Tuning an antibody Fv against a methylated-DNA cysteine methyltransferase

The starting design is an antibody Fv that sits across the helices and loops of a bacterial DNA repair protein, methylated-DNA--[protein]-cysteine S-methyltransferase from Pseudomonadota. All structures here are predicted, and the binding outcomes are computed from them rather than measured.

Target: MTARRSAHRIEENPAIQAIWDVVAQIPAGTVSTYGDVARAAGLPGRARQAGYALKHTPDGLHLPWHRVVGAGGKIVFPPGSSAFREQARRLRAEGVKVENGRVPRSALRLERLRGD

Starting design: VH: EVQLQQSGPELVQPGASVKISCKTSGYIFTGYLMHWVKQSHGKSLEWIGGIYPFDGKTSYKQSFKDKATLTVDKSSSTAYMELNSLTSEDSAVYYCATQKLNYWGQGTLVTVSA VL: DILLTQSPAILSVSPGERVSFSCRASQSIGRLLHWFQQRINGSPRLLIEYASTLASGIPSRFSGSGSGTDFTLTINSVESEDIADYYCQQRKSKPLTFGSGTKLEIK

Co-folded model of the target and the binder:
């Protein structure tokens, strides 16, 4: 009962919707951090809330959740998990290097500059 | 400014195929999913599917899987939709639209003559 | 597929009147309901995202409300340029679906 209420509340929460809108605008071949996504959504300091929002992405929004990484370019899923492999696969398909569970810092800066 | 310019109207015979183009400018084409939408005369909008230009991955509404083929040409920032085995049921205006559905092409009228 | 039912099919009002468009979803979609305007011979135009967020460049006389299954688009003072068809669309799941539309006529 309560789990269903939680999922329903996420889809009705304006803060979550703001995070989804920011993520939807990240172009292929670029990445952002959870902190930067939260800041751009008007929620500075709410990196964990951005993570929670991305865990519950609606299929119909086509959100590029894989373009969001942790501080220092870290893929936050456990290494060897299916989620880790899927994120790495999608990033590599977009030309983003993934080495030792991280997107290199230079690639993050370079790709953000190109997106300008 | 974002622009989506579609190819002109098509008058075709039943059984033929048609390929509609959607040339884009003003945004990073490869960065976002492109939608295709059908509108039959006097009827609502119907989502056909979408294509992700970077890797060509597609998703289709089930009723369009055997009717429509979505492709892209990254070098010209152009999306394409091919409709095969045309019947009168395929006569409609077809639109391309950006991922958020906030920019739309002008539409391409396809008329399948009986 | 998520079915969206719009009512009525036709709204006929005088200039300056307040008008409301109804959209009902066959299952809960949270606030993942968007609204479009389509003028005669025009392409669809995004009006409202997430049930109530006004899209860029849309006049403030447009507003949206609702969540779950019942949604409303409102024009608080209708203008002649608002003559159009209005469609709701859900973004919860694929395939994306639109309502059947409501035609707005000005007397």

Numbering runs sequentially along each chain, not by an antibody scheme. Binder residues carry a VH or VL prefix, and the rest belong to the target.

The first two VH loops cover Q25 to A28, H62, R67 and the helix bearing A93 and E94, while VH K100 forms a salt bridge with D21. On the other side, VL CDR1 faces E11, E12 and Q17, and VL CDR3 follows the loop from D59 to L61, making backbone hydrogen bonds. This is our initial baseline.

The first design, VH Y32->D + VL R91->M, is a stronger predicted binder than the baseline. The VH tyrosine lay against Q25 and P27 and hydrogen bonded to the Q25 backbone, whereas aspartate forms a salt bridge with R67. In VL CDR3, methionine gives up arginine's hydrogen bond to G60 but keeps the backbone bond and side-chain contact with L61. An acid beside an arginine and a nonpolar group beside a leucine both make chemical sense, though we can't divide the credit. Both mutations enter the baseline.

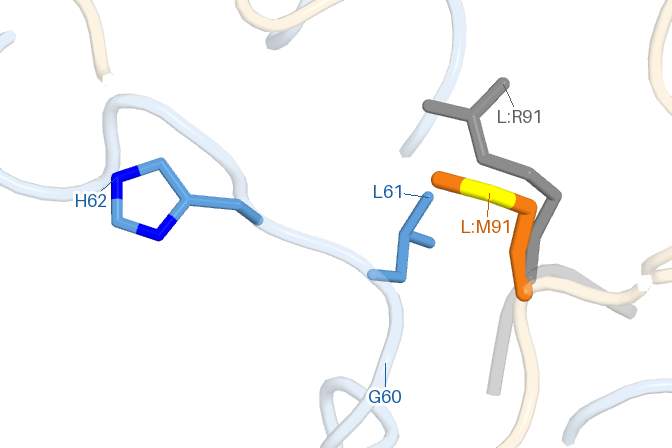
VL R91->M beside target G60, L61 and H62, with the old side chain in gray, the new one in orange and target residues in blue. Throughout, dashed lines are the polar contacts of just the one model drawn; the discussion ignores those that don't recur across predictions.

Here is the prediction for VH G31->K + VH L33->V + VH D55->E: binding is sharply down. VH G31 used its backbone to hydrogen bond with R67, and the lysine loses that bond and rests against Q25. Valine still reaches H62, while the CDR2 glutamate only grazes R89, where aspartate had been close to the like-charged E86. Neighboring VH contacts with R89, R90 and A93 also disappear. A long, positive side chain may unsettle the loop near R67, but any of the three could contribute. The baseline stays.

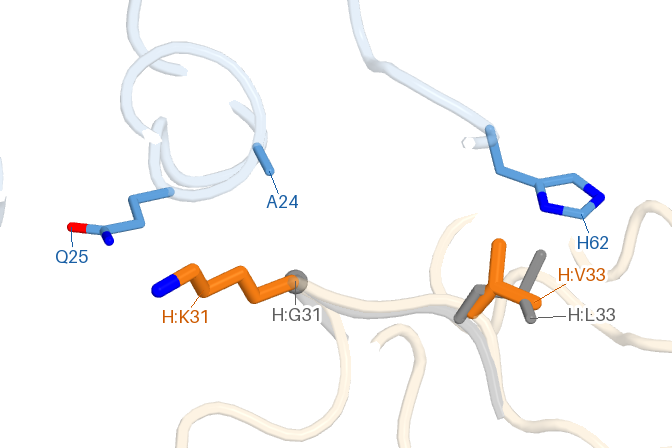
VH G31->K and VH L33->V near target A24, Q25 and H62, with the old binder overlaid on the new pose.

For VH L33->D + VL S28->N + VL R31->W, binding probably deteriorates a great deal. In the baseline, VH L33 lies against H62, VL S28 touches R9 and hydrogen bonds to E12, and VL R31 contacts Q17. The mutant cannot be placed reliably, so there are no new contacts to read. Putting a charge in place of an interface leucine could be costly, as could a rigid indole in place of a flexible arginine. None is kept.

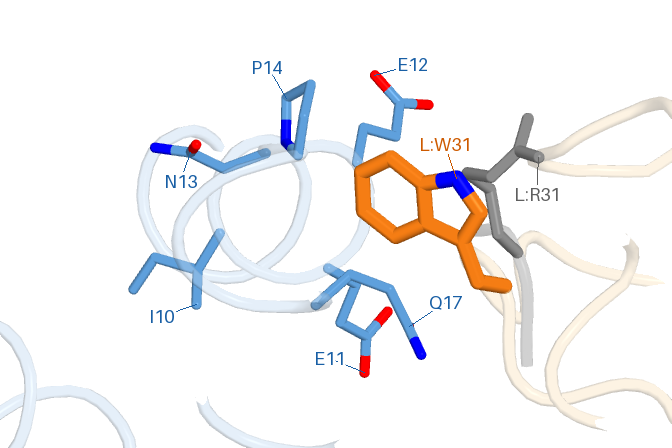
VL R31->W with target I10 through P14 and Q17.

With VL A55->R, the binding outlook is likely neutral. Neither alanine nor arginine makes a lasting target contact from this CDR2 position, which would explain the indifference. The baseline keeps alanine.

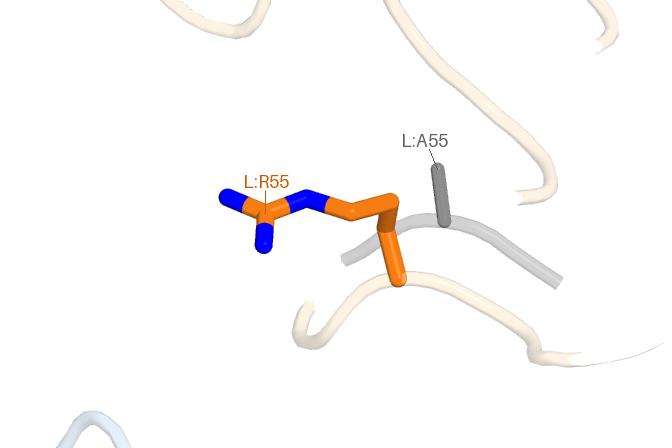
VL A55->R, with no target residue near enough to be drawn.

VH G31->D + VH K100->L + VL Y50->S likely makes a much poorer binder than the baseline. It replaces the glycine bonded to R67, a CDR3 lysine that here just brushes A24, and a CDR2 tyrosine covering D21 and L61. The resulting pose is too uncertain to interpret. An acid near R67 sounds attractive, but E94 is nearby too, and there may be little room. Shrinking the tyrosine also removes a broad contact surface. We leave all three behind.

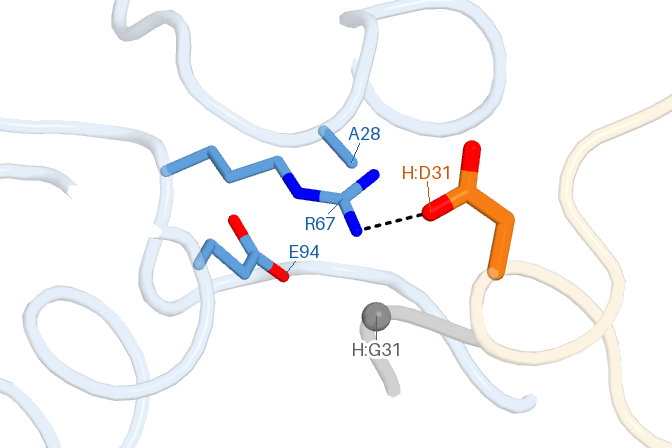
VH G31->D among target A28, R67 and E94.

Set against the baseline, VL G30->Y + VL A55->R + VL M91->F is predicted to bind more strongly. The CDR1 glycine hardly reached E11 and E12, while tyrosine lies across both and Q17. Phenylalanine keeps the contact with L61, although methionine's backbone bond is gone. VL R55 still has no steady partner and was neutral alone, so the aromatics are the likelier contributors. They may add enough surface to offset the loss of the VL S28 bond to E12 and the VL K92 salt bridge with E11. All three go forward.

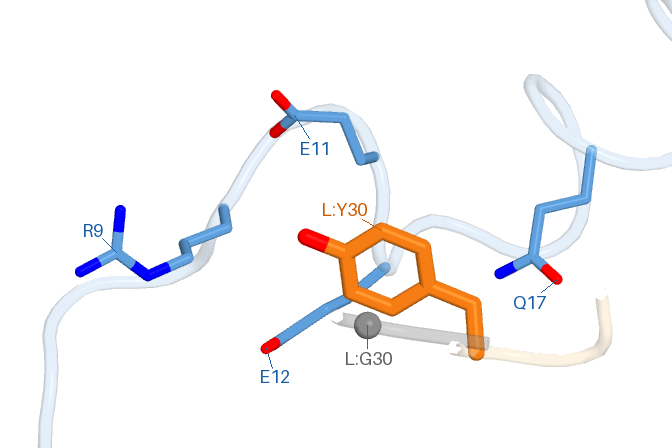
VL G30->Y with target R9, E11, E12 and Q17.

The computed call for VH K100->S + VL Y30->M is that binding goes down. In the current baseline VH K100 hydrogen bonds to Q25, and the much shorter serine only skims A24. Methionine keeps the tyrosine's contact with E11 but trades E12 and Q17 for W20. Losing the lysine's reach is a plausible cause, though the methionine may share the blame. The baseline is unchanged.

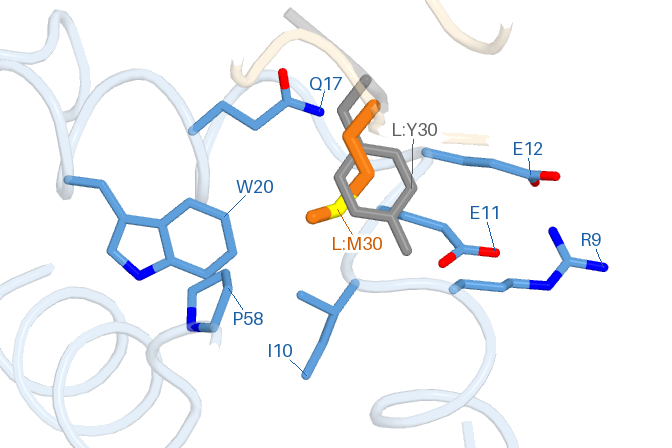
VL Y30->M with target R9 through E12, Q17, W20 and P58.

For VH T30->I, binding probably improves. Threonine hydrogen bonded to the backbone of A93, and isoleucine sits against that same alanine. Both side chains are beta-branched, so the loop may need little adjustment. A polar group has to shed water to form a hydrogen bond, and a simple nonpolar contact appears to be the better bargain here. This mutation stands alone, so it earns the credit and joins the baseline.

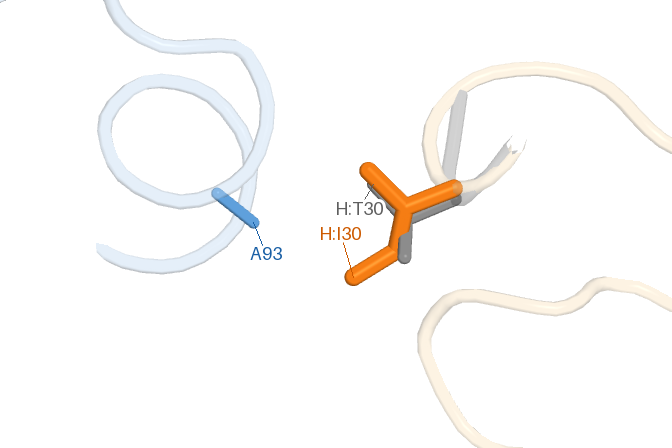
VH T30->I next to target A93.

The outlook for VL R31->Q + VL E49->Y + VL K92->Y is likely negative for binding. By now VL R31 hydrogen bonds to the P14 backbone and to Q17, and glutamine keeps the Q17 contact without those bonds. The framework tyrosine removes an acid from beside D21 and touches D21 and Q25, but loses the hydrogen bond to Q25. The CDR3 tyrosine retains the backbone bond with G60 and adds contact with E11 and P58. The extra surface apparently fails to repay the lost polar interactions, and the baseline holds.

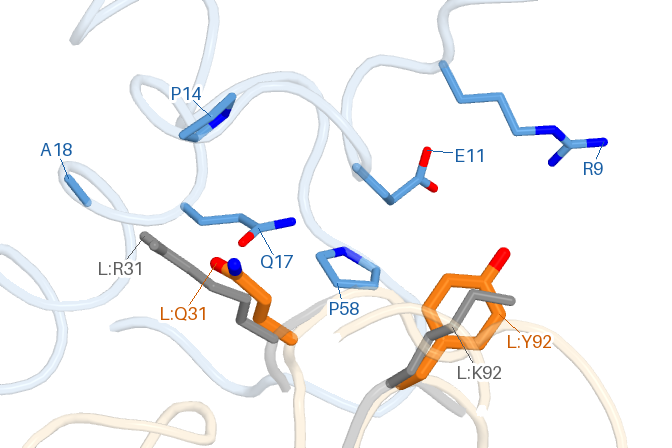
VL K92->Y and VL R31->Q with target R9, E11, P14, Q17, A18 and P58.

VH D32->Y + VL Y30->D is likely a far poorer binder than the baseline. The restored VH tyrosine touches A28 and bonds to its backbone, but the salt bridge with R67 is lost. Meanwhile the VL aspartate takes over the spot against E11 and E12, putting an acid beside two others. Both changes look electrostatically unfavorable, and this design can't separate them. Neither is kept.

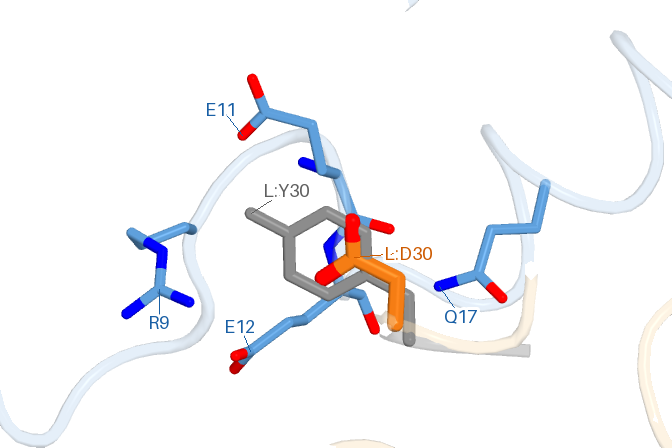
VL Y30->D facing target R9, E11, E12 and Q17.

The VL Y30->K + VL R31->H design is predicted to be a much weaker binder than the baseline. You might expect lysine to suit E11 and E12, but it touches them without forming a salt bridge. Histidine keeps a hydrogen bond to Q17 while losing the rest of the arginine's network, including the bond to P14. VH K100 also lets go of Q25. Arginine's reach and multiple donors may be what is missing, although the lysine isn't cleared. The baseline remains.

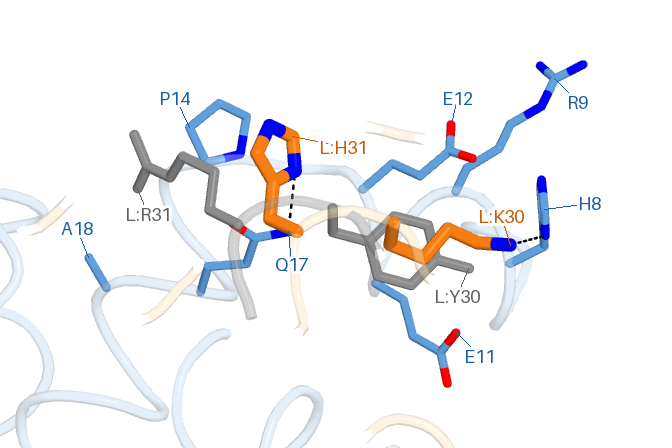
VL R31->H and VL Y30->K with target H8, R9, E11, E12, P14, Q17 and A18.

For VH I28->S + VL F91->R, the prediction has binding steeply down. The CDR1 isoleucine lay against A28 and E94, and serine scarcely reaches A28. Arginine still contacts L61 and recovers its original hydrogen bonds to G60 and L61. Those added bonds don't rescue the design, which suggests that nonpolar contact matters more at one or both sites. We keep the baseline.

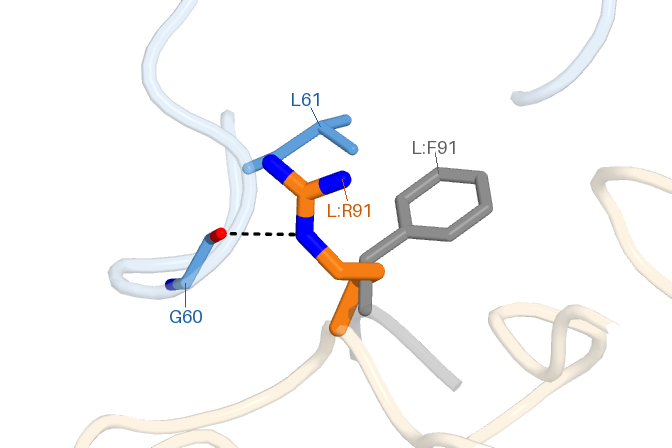
VL F91->R alongside target G60 and L61.

With VL K94->F, binding probably weakens. The lysine lies along D59 and hydrogen bonds to it through its own backbone. Phenylalanine contacts G60 instead, and nearby VL L96 loses its contact with that glycine. A flexible, positive side chain seems to suit this acidic turn better than a bulky ring, so lysine stays.

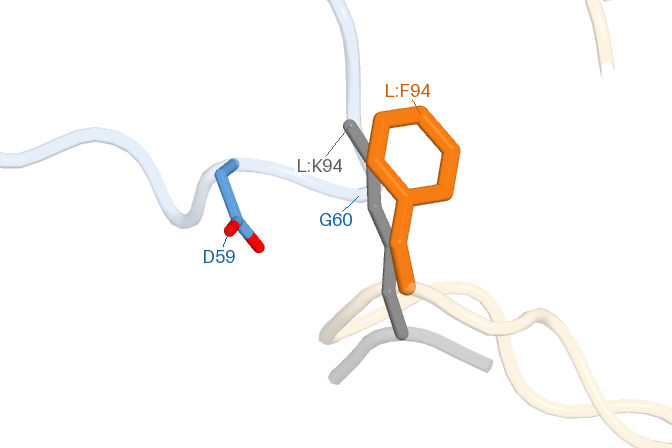
VL K94->F near target D59 and G60.

For VH F54->H, the binding outlook is likely negative. Phenylalanine spans R89, R90 and A93, whereas the smaller, more polar histidine touches only R90. VH D55 gains a salt bridge with R89, but VH Y52 loses contact with H62 and R90. This helix face apparently prefers a broad nonpolar ring, which can lie along the aliphatic stems of the arginines. Phenylalanine is retained.

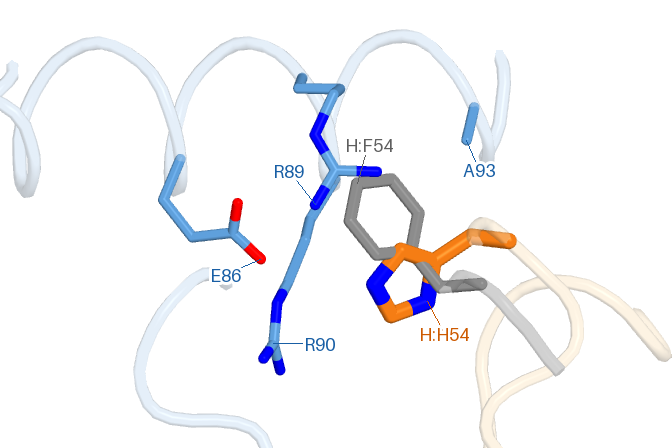
VH F54->H with target E86, R89, R90 and A93.

VL Y30->G likely binds on par with the baseline. Most of the contact with E11 and E12 goes, but VL S28 regains its hydrogen bond to E12 and VL K92 its salt bridge with E11, possibly as compensation. So the tyrosine is dispensable in this background. That points to VL F91 as the likeliest source of the gain when they arrived together, although it was never tested alone. The baseline keeps the tyrosine.

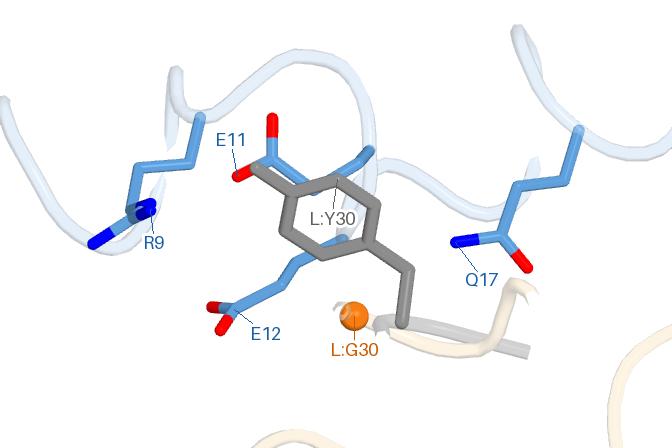
VL Y30->G with target R9, E11, E12 and Q17.

Compared with the baseline, VH G31->R is expected to be a far weaker binder. It replaces the glycine whose backbone bonds to R67, and no trustworthy binding pose emerges. Charge repulsion from R67 is possible, but designs carrying lysine or aspartate here also fell sharply, albeit with other mutations. Limited room, or a backbone shape that needs glycine, would fit all three. Glycine stays.

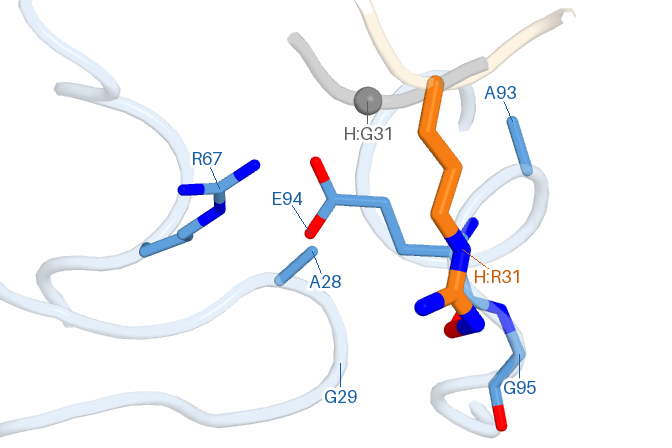
VH G31->R with target A28, G29, R67, A93, E94 and G95.

The best design overall is the baseline reached with VH T30->I. Relative to the start, it carries VH T30->I + VH Y32->D + VL G30->Y + VL A55->R + VL R91->F. It is predicted to bind far better, with a confidently modelled interface.

Final design: VH: EVQLQQSGPELVQPGASVKISCKTSGYIFIGDLMHWVKQSHGKSLEWIGGIYPFDGKTSYKQSFKDKATLTVDKSSSTAYMELNSLTSEDSAVYYCATQKLNYWGQGTLVTVSA VL: DILLTQSPAILSVSPGERVSFSCRASQSIYRLLHWFQQRINGSPRLLIEYASTLRSGIPSRFSGSGSGTDFTLTINSVESEDIADYYCQQFKSKPLTFGSGTKLEIK

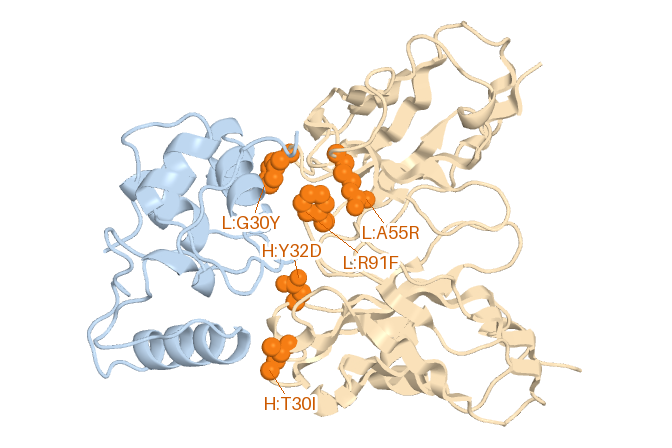
The whole final complex, with the target in pale blue, the binder in pale orange and side chains that differ from the start as orange spheres.

For this target, the predictions favor nonpolar contact along the helix from R89 to E94, with VH I30 against A93 and VH F54 across R89, R90 and A93. Beside it, they favor keeping VH G31 for its backbone bond to R67. Single mutations support these choices, as they do VL K94 beside D59.

With less certainty, because the mutations came in groups, they favor an acid at VH 32 for R67, an aromatic at VL 91 for L61, and hydrophobic side chains at VH 28 and VH 33 for A28 and H62. Long hydrogen bond donors also seem preferred, with VL R31 reaching P14 and Q17, and VH K100 reaching Q25. VL 55 tolerates alanine or arginine, and VL 30 glycine or tyrosine, though designs with methionine or a charge there fared worse. The things to avoid are adding a side chain at VH 31, a bulky ring at VL 94, an acid facing E11 and E12, and trading good nonpolar contact for a polar group just to gain a hydrogen bond.